Side-chain preferences of a minibinder against an EAL domain-containing protein

The surface that the binder covers on its target, an EAL domain-containing protein from Alphaproteobacteria, is built mainly from helices, with a few adjoining loops. It presents a stretch of nonpolar side chains alongside acidic and basic ones. The binder is a helical miniprotein of 70 residues. All structures and binding outcomes described here are computational predictions, and none has been measured.

Target sequence: MIAQADLGLLDGFERALINGRLRMAYQPKISLRDGQLKRVEALVRWDDPEMGAISPARFVPLAEKHGLIDQLTQWGLRTTLRQWLAWRELGLDTCLAFNISALSLDQLDFPDLVERMCRALEVPPDRLVLELTEGATQPLIKLMDTLTRIRIKGIGLAIDDFGVGYSTLMQLRQLPFTELKIDRFFIEDAPHSDDSALIIKCIIDLAHGLGLTVTAEGVETGEQLLLLRSLGCDVAQGFFLAKALTPDALPGWIEEWQGRWEKLIEEEEPELLVRARGRM

Starting binder sequence: GRSREYRAELDRFIAVQGDFLIEEVGEDASEDEVLEYLEEVLGPDADPEALEAFREAVREAVRRRRAAAQ

Modelled complex:
């Protein structure tokens, strides 16, 4: 029964790849220093005419299990790079984050493939960050040569879900990551849990000691965002900022967010201090 | 409850880092050598509460390894 439901979903997914029924949505990440857009994370979406919206948590693992992940990755990466060009023509020069499976890194030529796609579409490689989690079947240390080749080409690397999988200081020092992402599990109750706030402080301090920037996921409230800023976190992402957006919605969101950010910063700087600064 | 869950995750995270700091410096390193390395990694701007949590993890890891060697 479960296997037959998976077969139906798999057949639909294969058709979606062929027939162009997949799309990319984009979730903003903002700098906690100045509130500016830092990056957008490209997220695959599948809206099936009969089944409705199907979660990536359901179809991405099927693509991995059934040998379709490379096709999904090539389609998704090409779509995302073309979208960067479309934004660039509107005067928006942002960075892209794109999720990859560790299985795609098993291909010896994957770094060259990504470089060729960037070159063909005239997207600077330093506008792209590849995001990955440690796979259960292959430790990331065994991928060091491939990851290093990606970095030599100027493409950024982020480790996702840090703190949940107990990634070690040794792994981070030996691997060429540029960014660490803190899982939403630690963010959720941080304003009201001293232990959660302390583990976030510990992660940030470790990452900064290793020269990594830190992104917090799952920010759902202004209180969480302000706490993370006070703890020295570099970048934030979550529904408080925006759910994943259509490409056309991003420019309008940027303008709206700037006003929201200004209000949040006024709350952190008392009116007396703001007036004193205005006189100086 | 959730408070116990976060405490457990904090303790596990901190302990793992203490063990790997010893491995980075050397199994025969003194507690002071491991603590000096920790402070170098974290730098002068580290949060004092986080720094003390890592120091406690180092001390505990060193104590565990000395006890196991006896």
């Amino acid at each position: 029964m479960i296997a037959q439901a998976d077969l139906g979903l798999l057949d639909g997914f294969e058709r979606a790849l062929i027939n162009g029924r997949l799309r990319m949505a984009y979730q903003p990440k903002i700098s906690l220093r100045d509130g500016q857009l830092k990056r957008v994370e490209a997220l695959v979406r599948w809206d099936d005419p009969e089944m409705g919206a199907i979660s990536p948590a359901r179809f991405v693992p099927l693509a991995e299990k059934h040998g379709l992940i490379d096709q999904l990755t090539q389609w998704g990466l090409r779509t995302t790079l073309r979208q960067w060009l479309a934004w660039r023509e509107l005067g928006l020069d942002t960075c892209l984050a794109f999720n990859i499976s560790a299985l795609s890194l098993d291909q010896l030529d994957f770094p060259d493939l990504v470089e060729r796609m960037c070159r063909a579409l005239e997207v600077p490689p330093d506008r792209l960050v590849l995001e990955l989690t440690e796979g259960a079947t292959q430790p990331l240390i065994k991928l060091m040569d491939t990851l290093t080749r990606i970095r030599i080409k100027g493409i950024g690397l982020a480790i996702d879900d840090f703190g949940v999988g107990y990634s070690t200081l040794m792994q981070l020092r030996q691997l060429p990551f540029t960014e660490l992402k803190i899982d939403r599990f630690f963010i959720e109750d941080a304003p009201h849990s001293d232990d959660s706030a302390l583990i976030i402080k510990c992660i940030i301090d470790l990452a900064h000691g290793l020269g990594l920037t830190v992104t917090a996921e799952g920010v759902e409230t202004g209180e969480q965002l302000l706490l993370l800023r006070s703890l020295g976190c570099d970048v934030a992402q979550g529904f408080f900022l925006a759910k994943a957006l259509t490409p056309d919605a991003l420019p309008g969101w940027i303008e709206e967010w700037q006003g929201r950010w200004e209000k949040l910063i006024e709350e952190e700087e008392p009116e007396l201090l703001v007036r004193a600064r205005g006189r100086m | 409850g959730r408070s116990r869950e976060y405490r457990a995750e904090l303790d596990r995270f901190i302990a793992v880092q203490g063990d790997f700091l010893i491995e980075e410096v050397g199994e025969d390193a003194s507690e002071d050598e491991v603590l000096e390395y920790l402070e170098e990694v974290l730098g002068p701007d580290a949060d004092p509460e986080a720094l003390e949590a890592f120091r406690e993890a180092v001390r505990e890891a060193v104590r565990r390894r000395r006890a196991a060697a006896q």

In the starting design, binder helix 1 runs from the target's F185 and D189, across I199 and C202, to T168 and L169. Helix 2 meets the target's R173 and D205, while helix 3 and the loop before it lie against L198, K201, C202 and D205. Each trial mutates the running best, initially the starting design, and is compared with it.

1. The predicted verdict on E9->K together with D47->P is reduced binding. In the running best, E9 of helix 1 rests on the target's F185, while the loop residue D47 forms a salt bridge with the target's K201 and a hydrogen bond from its backbone to D205. The variant cannot be placed reliably on the target, so its contacts are unknown. Proline cannot form that salt bridge and restricts the backbone, but the charge reversal at position 9 may also contribute. Neither mutation is kept.

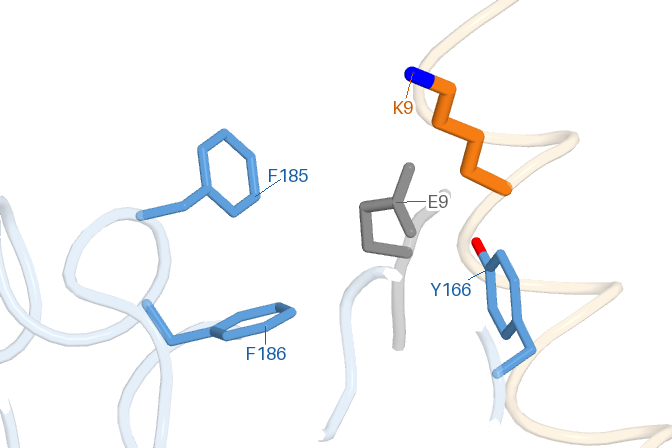
E9->K is laid onto the earlier design's pose, with the old side chain in gray, the new one in orange, and target residues Y166, F185 and F186 in blue. Each close-up shows one of several predicted models, with close polar atoms joined by dashes; the text follows the consensus of the predictions, so the two can differ.

2. What F13->N produces in the model is much weaker binding. F13, in helix 1, sits against the target's F162, C202 and I203, and no dependable pose emerges with asparagine in its place. A small polar amide is probably a poor substitute for a phenyl ring on this nonpolar patch. F13 stays.

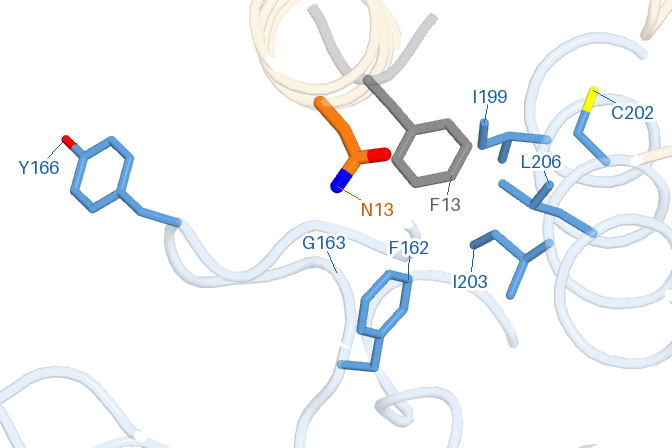
F13->N is shown with target residues including F162, I199, C202 and I203.

3. Predicted binding of the target deteriorates after F13->W. Tryptophan keeps an aromatic ring at the position facing the target's F162, C202 and I203, yet the arrangement of the complex again becomes uncertain. The loss is smaller than with asparagine, which suggests that the site favors a nonpolar ring but accommodates the larger indole poorly. The mutation is discarded.

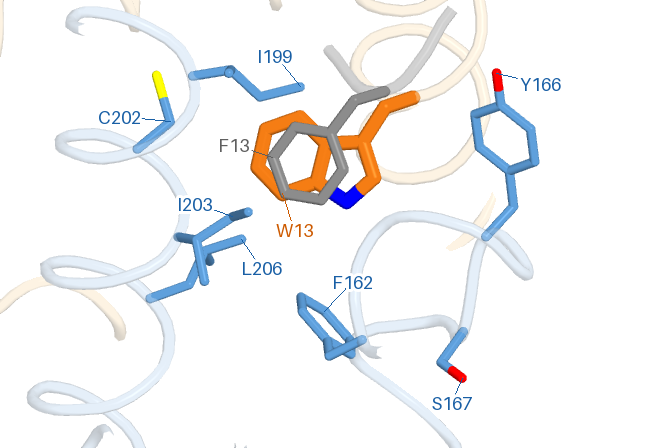
F13->W is laid onto the earlier design's pose, near target residues F162, Y166, C202 and I203.

4. Incorporating Y6->N is expected to reduce affinity. Y6, early in helix 1, lies against the target's F185, D189, S193 and S196, and hydrogen-bonds to D189 and the backbone of F185. The variant yields no trustworthy pose. Asparagine can form hydrogen bonds, but it is presumably too short to reach the same partners or fill the space of the ring. Y6 is retained.

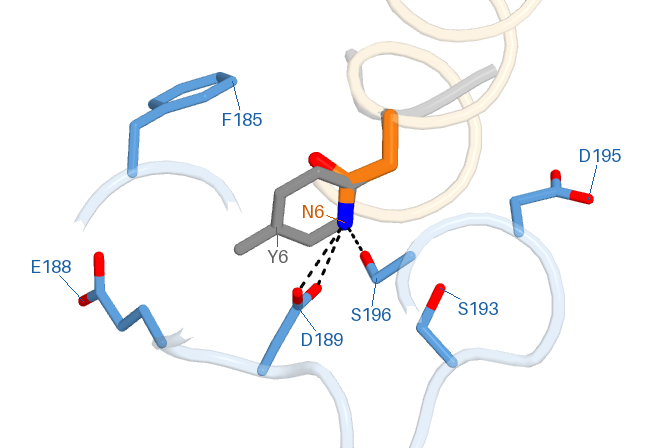
Y6->N is shown with target residues including F185, D189, S193 and S196.

5. Computed binding after F20->E is better than that of the running best. The old and new side chains at this helix 1 position both touch the target's T168, and elsewhere the binder's R2 gains a contact with the target's F185. These contacts do not clearly explain the gain, although glutamate may suit a partly polar setting better than a phenyl ring does. F20->E is carried forward.

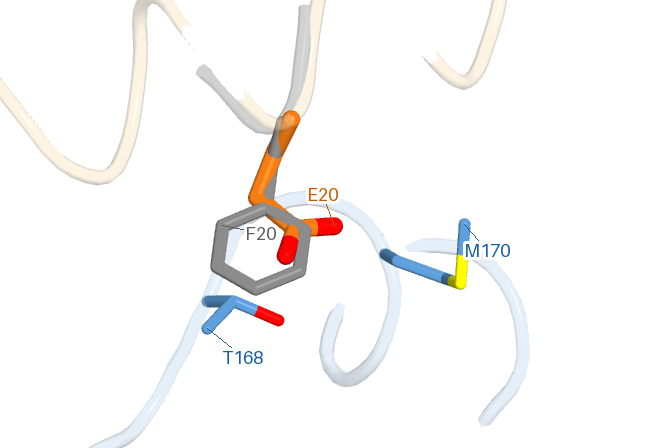
F20->E is shown beside target residues T168 and M170.

6. The modelled verdict on E49->H is greatly reduced binding. E49, in helix 3, leans on the target's L198 and forms a salt bridge with K201, whereas the histidine variant has no reliable placement. Histidine is bulkier and lacks a negative charge, so losing the pairing with lysine is a plausible cause. E49 remains.

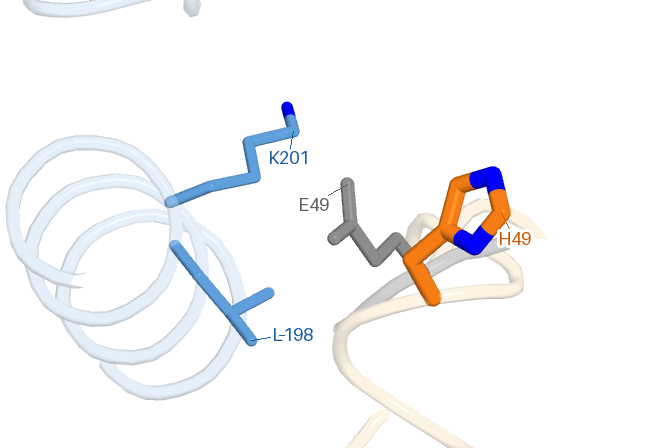
E49->H is shown beside target residues L198 and K201.

7. What Y6->A and L21->E jointly produce is far weaker predicted binding. Alanine removes the ring and hydroxyl that engage the target around F185 and D189, while glutamate puts a charge further along helix 1, where L21 meets the target's nonpolar L169. The new contacts cannot be assigned with confidence. Either mutation could be harmful, and this trial does not separate them. Both are dropped.

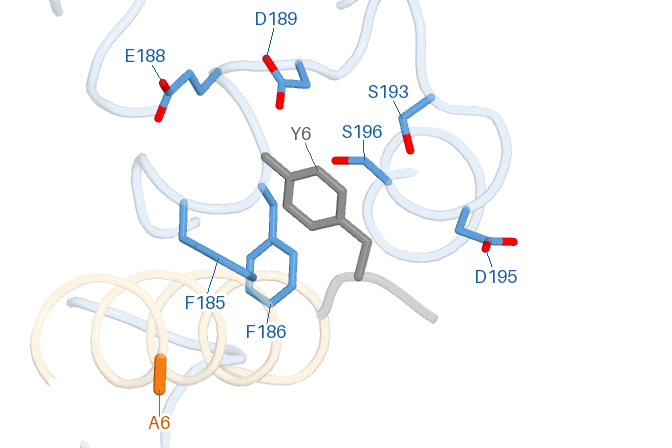
Y6->A is laid onto the earlier design's pose, near target residues F185, D189, S193 and S196.

8. Modelled binding of the target improves after F54->Y. In helix 3, F54 touches the target's C202. Tyrosine preserves this contact, adds a hydrogen bond to the C202 backbone and reaches the target's L206, although the binder's L21 loses its contact with L169. The hydroxyl appears to supply a polar anchor without sacrificing the packing of the ring. F54->Y joins the running best.

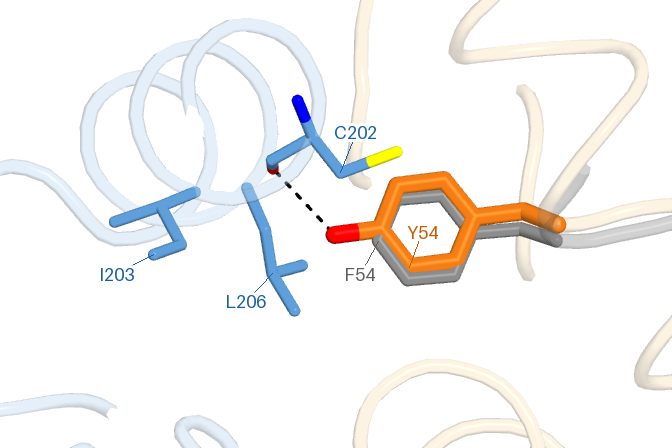
F54->Y is shown with target residues C202, I203 and L206.

9. Incorporating Y6->F is predicted to reduce affinity. Phenylalanine still lies against the target's F185, D189, S193 and S196, but the hydrogen bonds to D189 and the F185 backbone disappear. Because the two side chains differ only by a hydroxyl, this comparison suggests that the polar interactions of Y6 matter in addition to its bulk. Tyrosine stays.

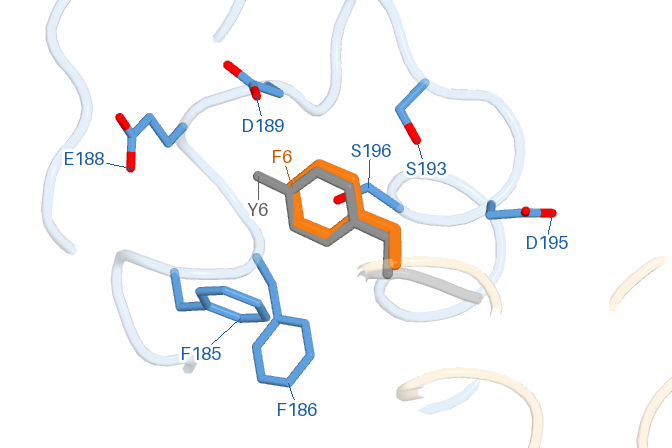
Y6->F is shown with target residues including F185, D189, S193 and S196.

10. Predicted binding after E49->D is on par with that of the running best. The shorter aspartate gives up the contact with the target's L198 but maintains the salt bridge to K201. Read alongside the histidine variant, this implies that negative charge matters more here than side-chain length. With no clear gain, the running best keeps E49.

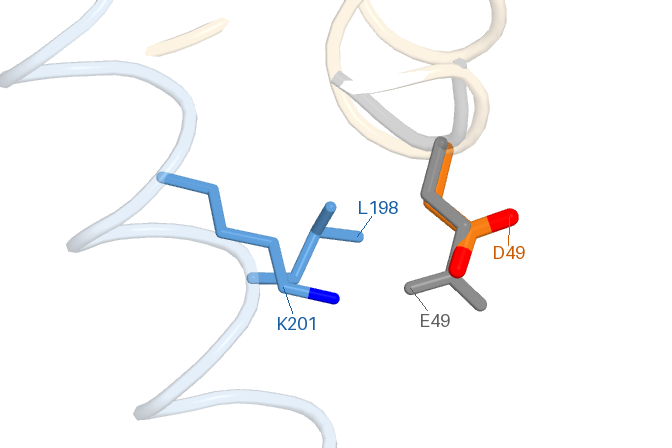
E49->D is shown beside target residues L198 and K201.

11. The computed verdict on V41->F is improved binding. V41, in helix 2, only grazes the target's L206, G209 and L210, whereas phenylalanine settles against them. The larger side chain probably fills a gap over this nonpolar surface, where glycine leaves room for a ring to approach the target helix. V41->F is carried forward.

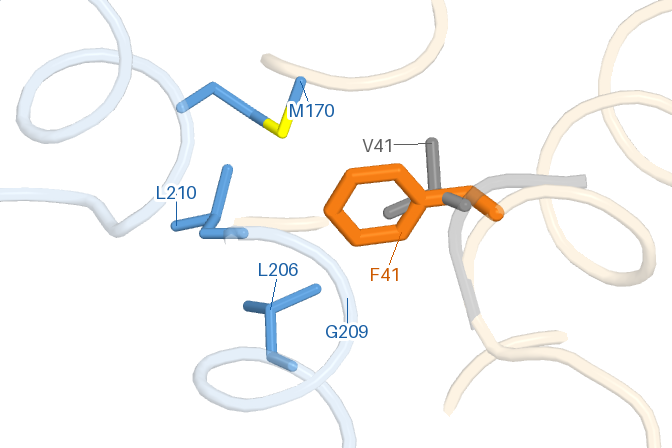
V41->F is shown with target residues M170, L206, G209 and L210.

12. What D32->E combined with A50->V produces is much weaker modelled binding. Position 32, in helix 2, has no persistent contact with the target in either form. A50, in helix 3, sits against the target's K201 and C202, and valine extends this contact to D205. A branched side chain may crowd the closely apposed helices, though an indirect effect of D32->E cannot be excluded. Neither mutation is kept.

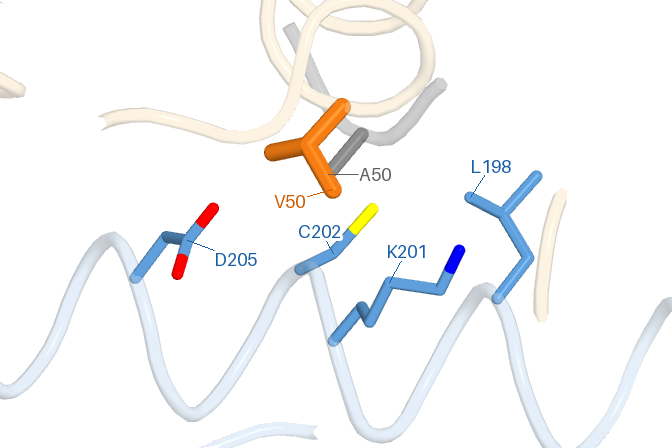
A50->V is shown with target residues L198, K201, C202 and D205.

13. Predicted binding of the target improves after I14->L and Q17->I. Beforehand, these helix 1 residues rest on the target's C202 and L206, respectively. Afterwards, L14 only brushes C202, and I17 makes glancing contact with L169 and L206. The binder's E20 also loses a contact with the target's M170, and its D47 loses the salt bridge to K201. The contacts therefore do not account for the improvement, and neither mutation can be credited alone. Both enter the running best.

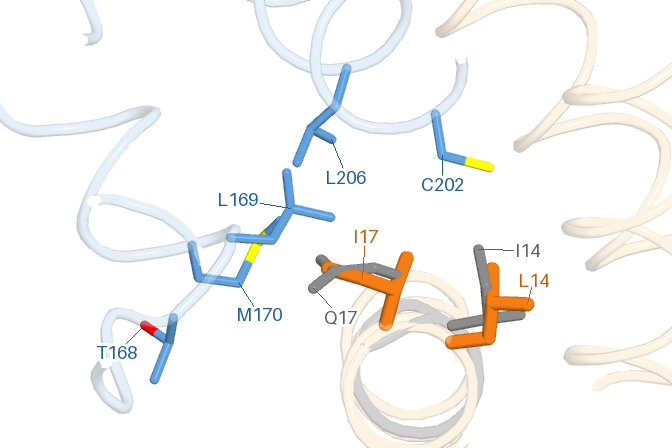
Q17->I and I14->L are shown with target residues including L169, C202 and L206.

14. Incorporating I17->Y is expected to reduce affinity sharply. Tyrosine presses on the target's L169 and L206, which isoleucine scarcely reaches, and the salt bridge from the binder's D47 to K201 returns. However, the binder's F13 loses its contact with the target's F162. The bulky ring may shift helix 1 and disturb packing that is worth more than the contacts it adds. I17 is retained.

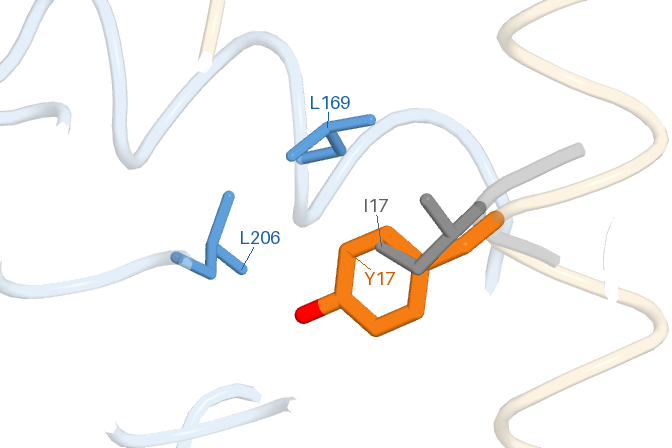
I17->Y is shown beside target residues L169 and L206.

15. Computed binding after R2->Q is comparable to that of the running best. R2, in the N-terminal loop, touches the target's F185 and forms a salt bridge with E188, while glutamine only skims F185, E188 and D189. The binder's Y6 also gains a contact with the target's F186 and loses its hydrogen bond to D189. The terminal salt bridge thus seems dispensable in this setting, but the mutation offers no advantage and is not kept.

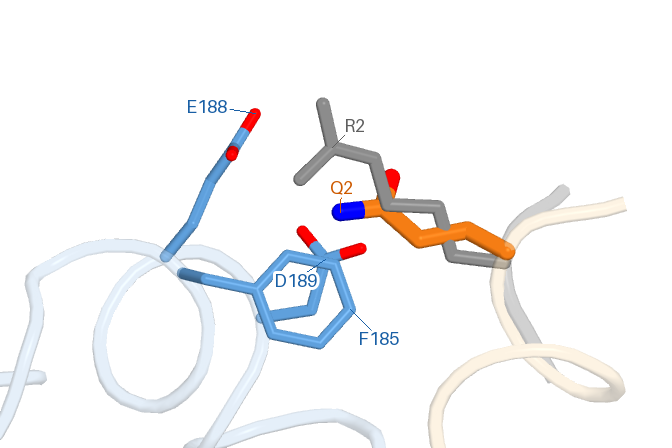
R2->Q is shown with target residues F185, E188 and D189.

16. The predicted verdict on E9->P is reduced binding. E9 lies against the target's F185 and F186, whereas proline touches only F185, and the binder's R2 loses its hold on F185 and E188. Proline lacks the backbone amide hydrogen used in helical bonding and may distort the start of helix 1. Since R2->Q is tolerated, the lost R2 contacts are unlikely to be the whole explanation. E9 stays.

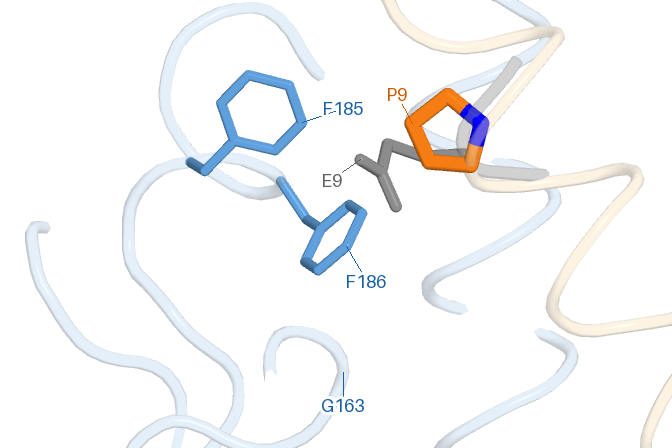
E9->P is shown with target residues G163, F185 and F186.

The best design overall is the variant from trial 13, which carries I14->L, Q17->I, F20->E, V41->F and F54->Y. Its predicted binding is far better than that of the starting design, and its interface is modelled with confidence.

Final binder sequence: GRSREYRAELDRFLAVIGDELIEEVGEDASEDEVLEYLEEFLGPDADPEALEAYREAVREAVRRRRAAAQ

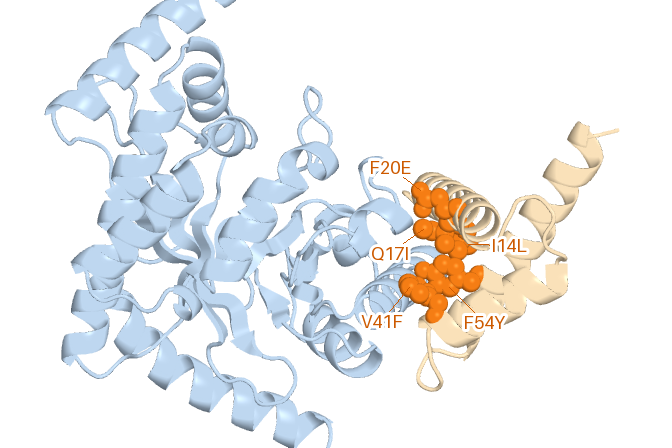
The whole final complex is shown with the target in pale blue, the binder in pale orange, and the side chains that differ from the start as orange spheres.

The predictions favor a binder that covers the target's nonpolar surface with aromatic side chains of suitable size. Phenylalanine is preferred at position 13, against the target's F162, I199, I203 and L206, and at position 41, against L169, L206, G209 and L210. Tyrosine is preferred where its hydroxyl can reach the target backbone, at position 6 for F185 and position 54 for C202. Position 49 favors an acidic residue of either length opposite the target's K201. Glutamate at position 20 and the pairing of leucine at 14 with isoleucine at 17 are also favored, for less evident reasons.

The same predictions argue against a small polar residue or an oversized ring at position 13, loss of the tyrosine or just its hydroxyl at 6, histidine at 49, tyrosine at 17 and proline at 9. Lysine at 9, glutamate at 21 or 32, proline at 47 and valine at 50 warrant caution, although each appears only in a paired trial. On this surface, the fit and chemistry of a side chain seem to guide predicted binding more reliably than how much of the target it touches.